# Substitutions in a minibinder against an actinomycete transcriptional regulator

The target is the effector-binding domain of a transcriptional regulator from Actinomycetes.

Target sequence: MALNIAAEERQTVHYIGVPISARFSEFGAPGGPNEAIPRIYQWLGEHQVAPLGGPLYVYRHIGNSDDTVDLTVAVPIAGPVKPTDGLVLGALPAGTYVVGRHVGAPDAIPAAHSEVKKWAEANGHRLDVLEDDNGGLWTGHAEHFLTDPAEEPDRSKWATDLLFKTV

Starting binder sequence: GEFRELIDLFKRMFKENSDQEALRKLYKEIREELKEEEDDDEDDEERREETKELIALFGRLMGRLWFFSFNHIKEKRR

Predicted complex (target, then binder):
Amino acid sequence: MALNIAAEERQTVHYIGVPISARFSEFGAPGGPNEAIPRIYQWLGEHQVAPLGGPLYVYRHIGNSDDTVDLTVAVPIAGPVKPTDGLVLGALPAGTYVVGRHVGAPDAIPAAHSEVKKWAEANGHRLDVLEDDNGGLWTGHAEHFLTDPAEEPDRSKWATDLLFKTV
Amino acid sequence: GEFRELIDLFKRMFKENSDQEALRKLYKEIREELKEEEDDDEDDEERREETKELIALFGRLMGRLWFFSFNHIKEKRR
Repeated sequence: MALNIAAEERQTVHYIGVPISARFSEFGAPGGPNEAIPRIYQWLGEHQVAPLGGPLYVYRHIGNSDDTVDLTVAVPIAGPVKPTDGLVLGALPAGTYVVGRHVGAPDAIPAAHSEVKKWAEANGHRLDVLEDDNGGLWTGHAEHFLTDPAEEPDRSKWATDLLFKTV
Repeated sequence: GEFRELIDLFKRMFKENSDQEALRKLYKEIREELKEEEDDDEDDEERREETKELIALFGRLMGRLWFFSFNHIKEKRR
């Protein structure tokens, strides 16, 4: 796997998605968060809203010890739209982000997150998270899957941006 | 028109649960047809309605392909 980390200024990214409370162990299982993906793309097609790329997992709360997560599984879009059918509109705020570009199978993404956090600390960046006894409340923390599987079915070649907004 | 034939082919293939490679090929064909439609032909109401229908089907196919790619991997986070 390859991982390139840098700090960069980013503009606001609008998205539409499904807010989900789950456990990380459920992501690859039937009924898990990944089932939101076809639902969102179908909605976009039916409402003539162009997706600006692949799925965007926006993390709000990540638990310490019980595998819990509150996230929005989403797709980026050009600007605000009126969501229906249980979808919500959201945005990644503009600002400075520590961004890890991961190239490789998604199985290696947890290790890549650890490396990005270490890099951020070593380079004096304070990540936008409020820690408490139950975990972290994040602002601007997301994963964006960049590689279109229709073009590249070999997941070992997929690029994923790991986004960590700073304060 | 021509988009109607693509729409009908897609509905048949999707209903029959065609394999992922067949769906990838159809995805690429629809994408190319939609690029050609960007040449402005807004005076044709039938063409506009077929284009809207094709865009909706493209969304369903895109979502299906992403889902296949993710749902067969056990993703462990942190």

Every structure and effect described here is computed, and none is measured.

## 1. W66→F/R77→H

W66→F/R77→H, compared with the starting design, is predicted to reduce affinity for the target sharply. Both positions lie on the binder's third helix. W66 rests against target Y41, G54, P55, F145, T147, D148, P149 and W158, while R77 touches target F24, hydrogen-bonds to target Y59 and forms a salt bridge with target E143. Phenylalanine offers less surface than tryptophan, and histidine is shorter than arginine and usually uncharged. The variant cannot be placed reliably on the target, so neither explanation can be checked.

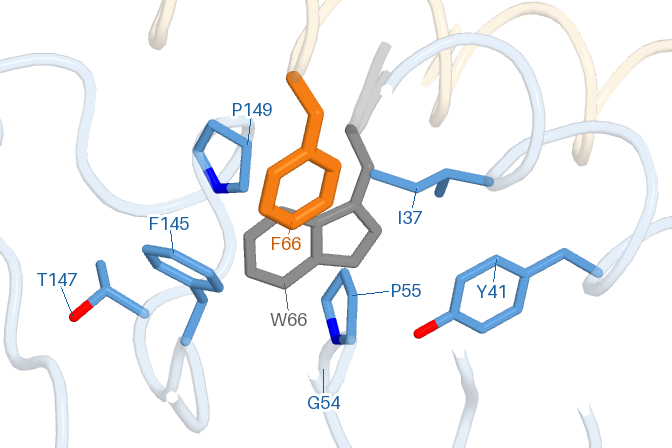
W66→F near target Y41, P55, F145 and P149, with the old side chain in gray, the new one in orange and target residues in blue. Throughout, dashed lines are the polar contacts of just the one model drawn; the text goes by what most predictions agree on, which may be fewer bonds.

## 2. G63→A/R77→W

The binder bearing G63→A/R77→W is predicted to underperform the running best, still the starting design, by a wide margin. G63, on the third helix, only grazes target I37, P38 and Y41, but a glycine facing the target may leave no room even for a methyl group. Tryptophan at 77 puts a rigid ring in place of the flexible arginine beside target E143. No dependable bound structure emerges, and either substitution could be responsible.

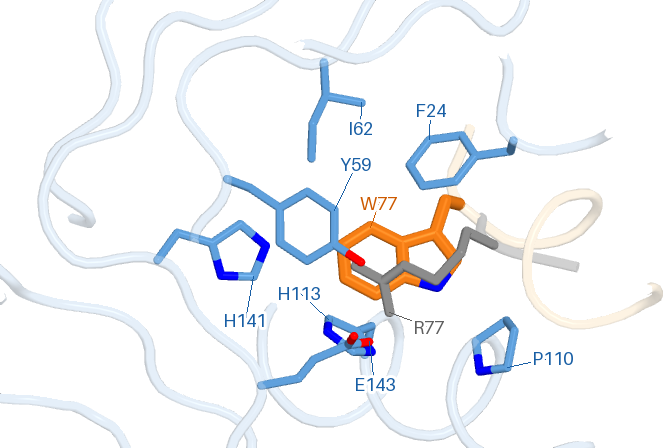
R77→W near target F24, Y59, H113 and E143.

## 3. R24→W/G59→W

The predicted effect of R24→W/G59→W is that binding gets weaker. R24, on the binder's second helix, hydrogen-bonds to the backbone of target A150 and lies against A150 and P153. Binder G59, on the third helix, makes only slight contact with target Y41, Q42 and G45. Tryptophan may be a poor replacement for arginine against an exposed loop, but the variant's position is too uncertain to show what either ring does.

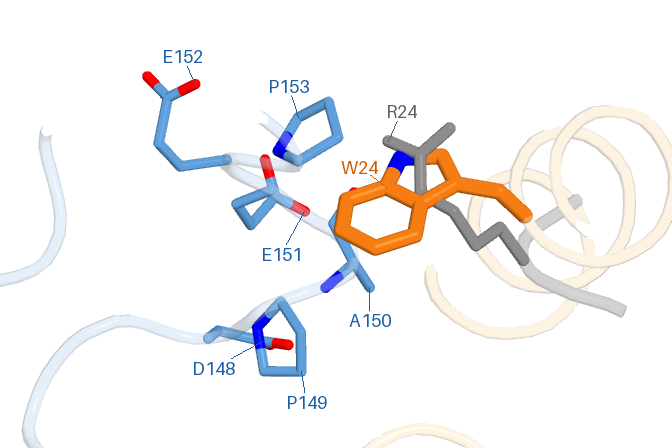
R24→W beside the target loop from D148 to P153.

## 4. R24→W/R31→Y

With R24→W/R31→Y, the predicted affinity of the binder for the target falls steeply. Both arginines reach from the second helix to the same target loop, R24 to A150 and R31 to E151, with which it forms a salt bridge. Replacing them removes positive charge opposite an acidic segment, a plausible cause of the loss, although the prediction settles on no clear binding mode. The starting design remains the running best.

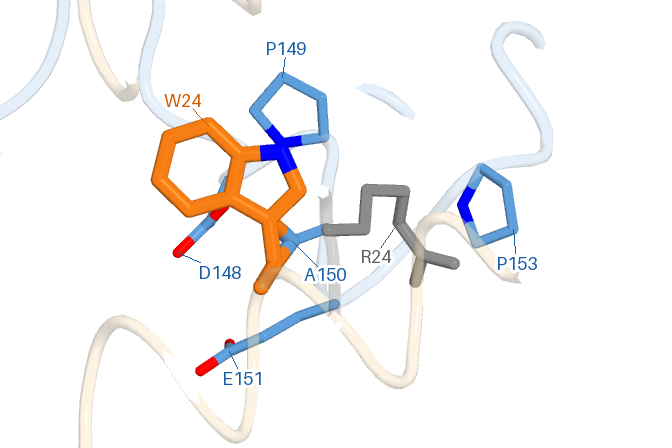
R24→W near target A150, E151 and P153.

## 5. G59→Y/K74→W

G59→Y/K74→W, compared with the running best, is predicted to enhance affinity for the target greatly. Both original residues, on the third helix, make little contact. The binder's new Y59 lies against target L44, G45, A50 and P51. Whereas K74 merely brushes target G28, W74 nestles against target F27, Y57 and F145 and hydrogen-bonds to Y57.

Nearby, binder A56 shifts from target E46 to G45, and binder I55 and M62 lose touch with target Q48 and P51, respectively. Covering nonpolar surface with aromatic rings probably outweighs these losses, though each ring's share is unknown. This variant becomes the running best.

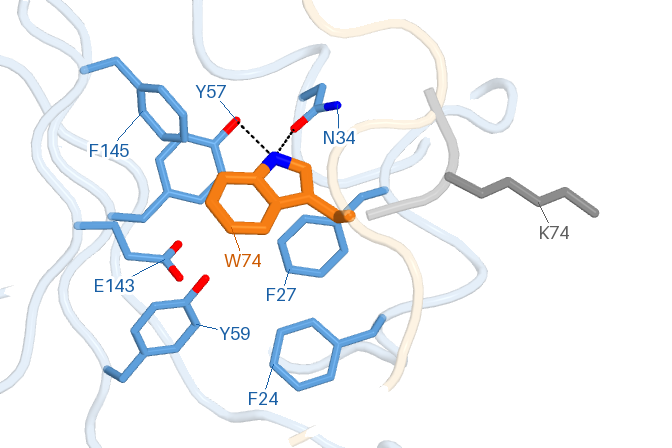
K74→W near target F27, Y57 and F145, with the old binder superimposed on the new pose.

## 6. K28→M/G63→N/R78→Y

The binder bearing K28→M/G63→N/R78→Y is predicted to fall far short of the running best. All three original residues make only glancing contact: K28 with target A150 and E151, G63 with target I37, P38 and Y41, and the terminal R78 with target F24. The variant has no trustworthy placement, and these sparse contacts do not explain the result. As in variant 2, a side chain at 63 may crowd the target helix.

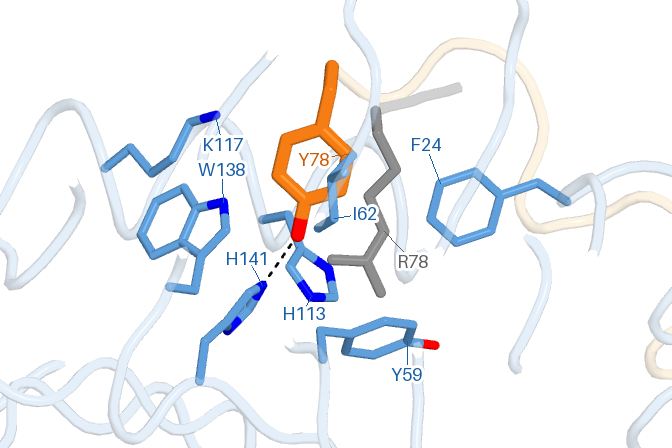
R78→Y near target F24, I62, H113 and W138.

## 7. W66→F/E75→N

The predicted effect of W66→F/E75→N is that binding gets weaker. F66 keeps contact with target Y41, G54, P55 and P149 but no longer reaches F145, T147 or D148. On the same helix, E75 only skims target F24, and N75 finds no lasting partner. Binder K28 gains a hydrogen bond to the backbone of target A150. The smaller ring at 66 is the more probable cause, since it gives up much more contact.

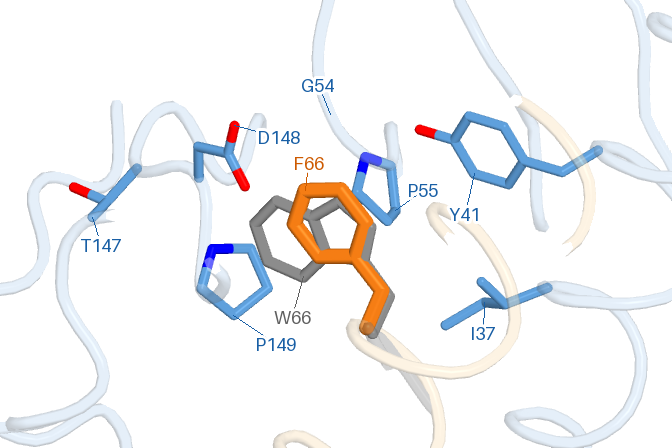
W66→F near target Y41, G54, P55 and P149.

## 8. R31→K/K52→R

With R31→K/K52→R, the expected affinity stays about where it was. Binder K31 retains the salt bridge with target E151, suggesting that either basic side chain serves. On the third helix, R52 touches target Q48 as K52 does and adds a backbone hydrogen bond to it, without evident benefit. Neither substitution is carried forward.

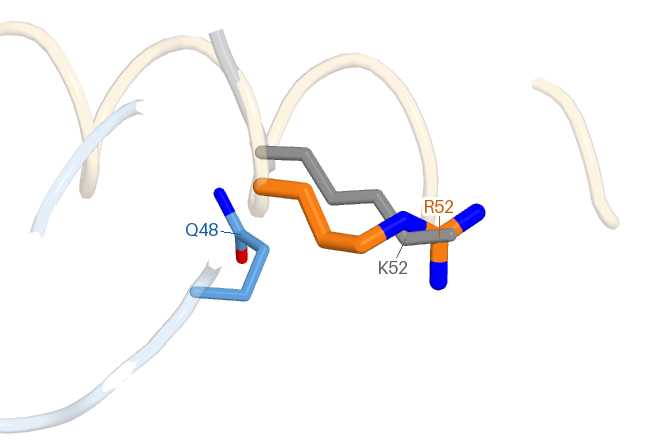
K52→R beside target Q48.

## 9. A56→I/R64→L

A56→I/R64→L, compared with the running best, is predicted to reduce affinity for the target. On the third helix, I56 extends alanine's contact with target G45 to E46, and L64 settles on target P38, which R64 hardly reaches. Binder W66 gains target W158, and binder K28 bonds to the backbone of target A150. However, binder K52 and R60 lose target Q48 and Q42. The new hydrophobic side chains may disturb how the binder lies along this partly polar target surface.

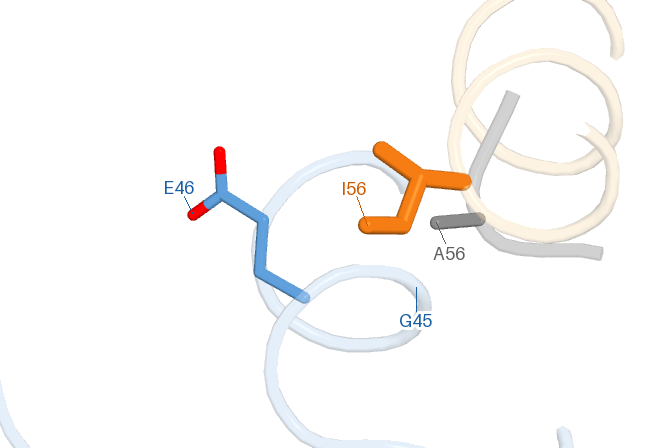
A56→I beside target G45 and E46.

## 10. Y59→I/G63→M/W66→F

The binder bearing Y59→I/G63→M/W66→F is predicted to underperform the running best severely. These positions occupy successive turns of the third helix. The substitutions shrink the side chain covering target L44, G45, A50 and P51, add bulk opposite target I37, P38 and Y41, and reduce the ring over target P55 and P149. Each could spoil the fit, and with no credible complex to inspect, their effects cannot be separated.

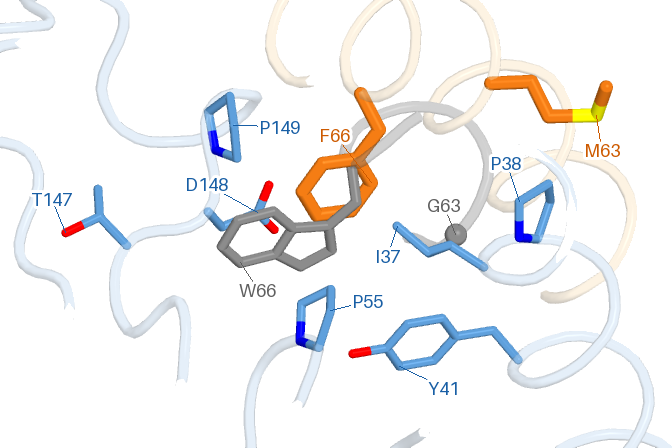
W66→F/G63→M near target I37, P38, Y41 and P55.

## 11. K52→R/E75→R

The expected effect of K52→R/E75→R is that binding gets neither stronger nor weaker. Binder R52 again forms a backbone hydrogen bond to target Q48. Unlike the glutamate it replaces, R75 engages the target extensively, lying against F24 and F27, hydrogen-bonding to target Y59 and pairing with E143. Binder F70 gains a backbone hydrogen bond to target N34, while binder W74 loses target F145. The cost of removing water from the new polar contacts may cancel their benefit. Variant 5 remains the running best.

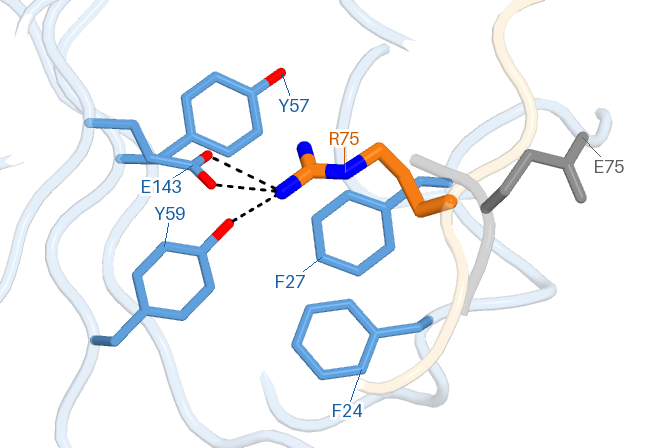
E75→R near target F24, F27, Y59 and E143.

## 12. Y27→H/F70→Q/E75→N

With Y27→H/F70→Q/E75→N, the predicted affinity rises. On the second helix, H27 stays against target A150 but lacks the tyrosine's hydrogen bond to target D148. On the third, Q70 keeps the phenylalanine's contacts with target I37, Y57 and F145, gives up N34, P55 and W158, and hydrogen-bonds to Y57. N75 now touches target G28 and bonds to its backbone.

Binder N71 and H72 also form hydrogen bonds, to target N34 and R155 respectively, and binder L65 meets target A150, although binder W74 loses target F145. Better polar complementarity along this stretch probably accounts for the gain. N75 has no such partner in variant 7, so its role seems to depend on its neighbors. All three substitutions are carried forward.

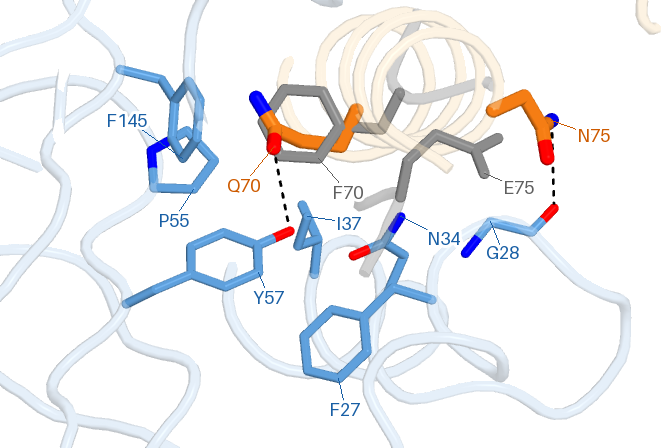
F70→Q/E75→N near target G28, I37, Y57 and F145.

## 13. R31→K/R77→L

R31→K/R77→L, compared with the running best, is predicted to enhance affinity for the target. Binder K31 preserves the salt bridge with target E151. In the running best, R77 lies against target P106 and I109 and pairs with target E143; L77 instead rests on target D107 and P110. Leucine favors helices and may suit the nonpolar proline ring. Because R31→K is part of the neutral variant 8, L77 is the likelier contributor, though it is not tested alone. Both substitutions enter the running best.

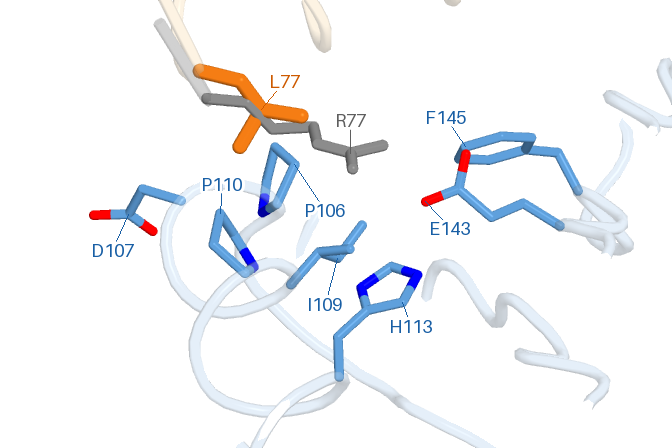
R77→L near target D107, P110 and E143.

## 14. K76→N/L77→R

The binder bearing K76→N/L77→R is predicted to perform like the running best. Near the end of the third helix, K76 scarcely meets target P106 and D107, whereas the backbone of N76 hydrogen-bonds to that of D107. The restored R77 touches target I109 and P110, hydrogen-bonds to target H113 and regains the salt bridge with E143. Binder W74 loses its hydrogen bond to target Y57. These changes may offset one another, so any advantage of leucine appears to depend on context. The variant is not retained.

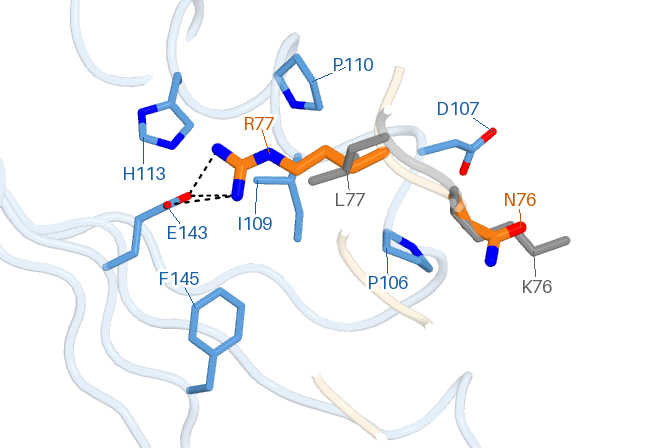
K76→N/L77→R near target D107, P110, H113 and E143.

## 15. A56→K/W66→F

The predicted effect of A56→K/W66→F is that binding gets much weaker. Binder K56 reaches target E46 as well as G45, but forms no salt bridge. F66 loses target F145 while keeping the tryptophan's other partners. Binder R24, K52 and L65 also lose target P153, Q48 and A150, respectively. These scattered losses suggest that a longer side chain at 56, a smaller ring at 66, or both, loosen the overall fit.

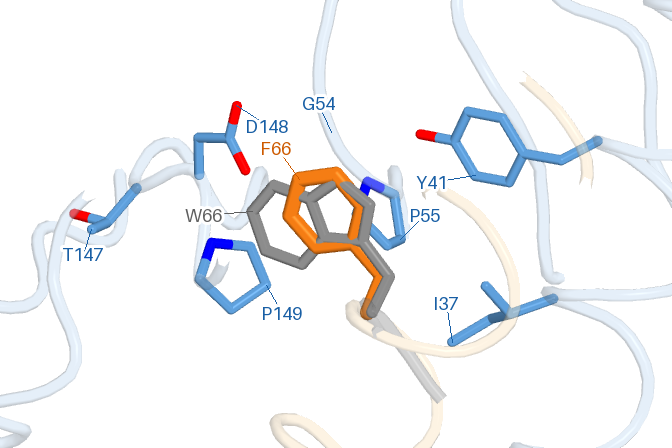
W66→F near target Y41, P55, T147 and P149.

## The final design and what the target favors

Variant 13 is the best design overall. It carries Y27→H/R31→K/G59→Y/F70→Q/K74→W/E75→N/R77→L, has a confidently modelled interface and is predicted to bind far more strongly than the starting design.

Final binder sequence: GEFRELIDLFKRMFKENSDQEALRKLHKEIKEELKEEEDDDEDDEERREETKELIALFYRLMGRLWFFSQNHIWNKLR

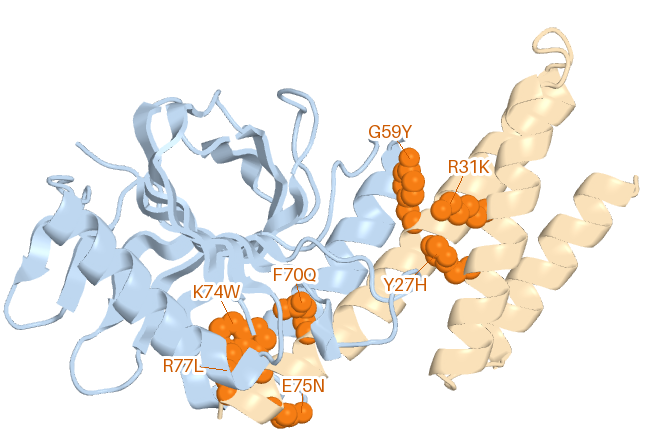
The final complex, with the target in pale blue, the binder in pale orange and side chains that differ from the start as orange spheres.

The predictions favor an interface carried by aromatic residues on the binder's third helix: tyrosine at 59 over target L44 to P51, tryptophan at 66 among target Y41, P55, F145 and P149, and tryptophan at 74 against target F24, F27 and Y57. They also favor neutral polar side chains at 70 and 75, where glutamine and asparagine bond to target Y57 and the G28 backbone. Position 77 accommodates leucine or, alongside N76, arginine. On the second helix, arginine at 24 and either basic residue at 31 suit the acidic target loop around A150 and E151.

The predictions disfavor phenylalanine at 66, any of the side chains tried at 63, larger residues at 56, tryptophan at 24, and histidine or tryptophan at 77. Each is tested only in combination, so the recurring losses at 66 and 63 are the firmest warnings. Extra contacts alone, such as those of arginine at 52 or 75, bring no predicted gain in affinity.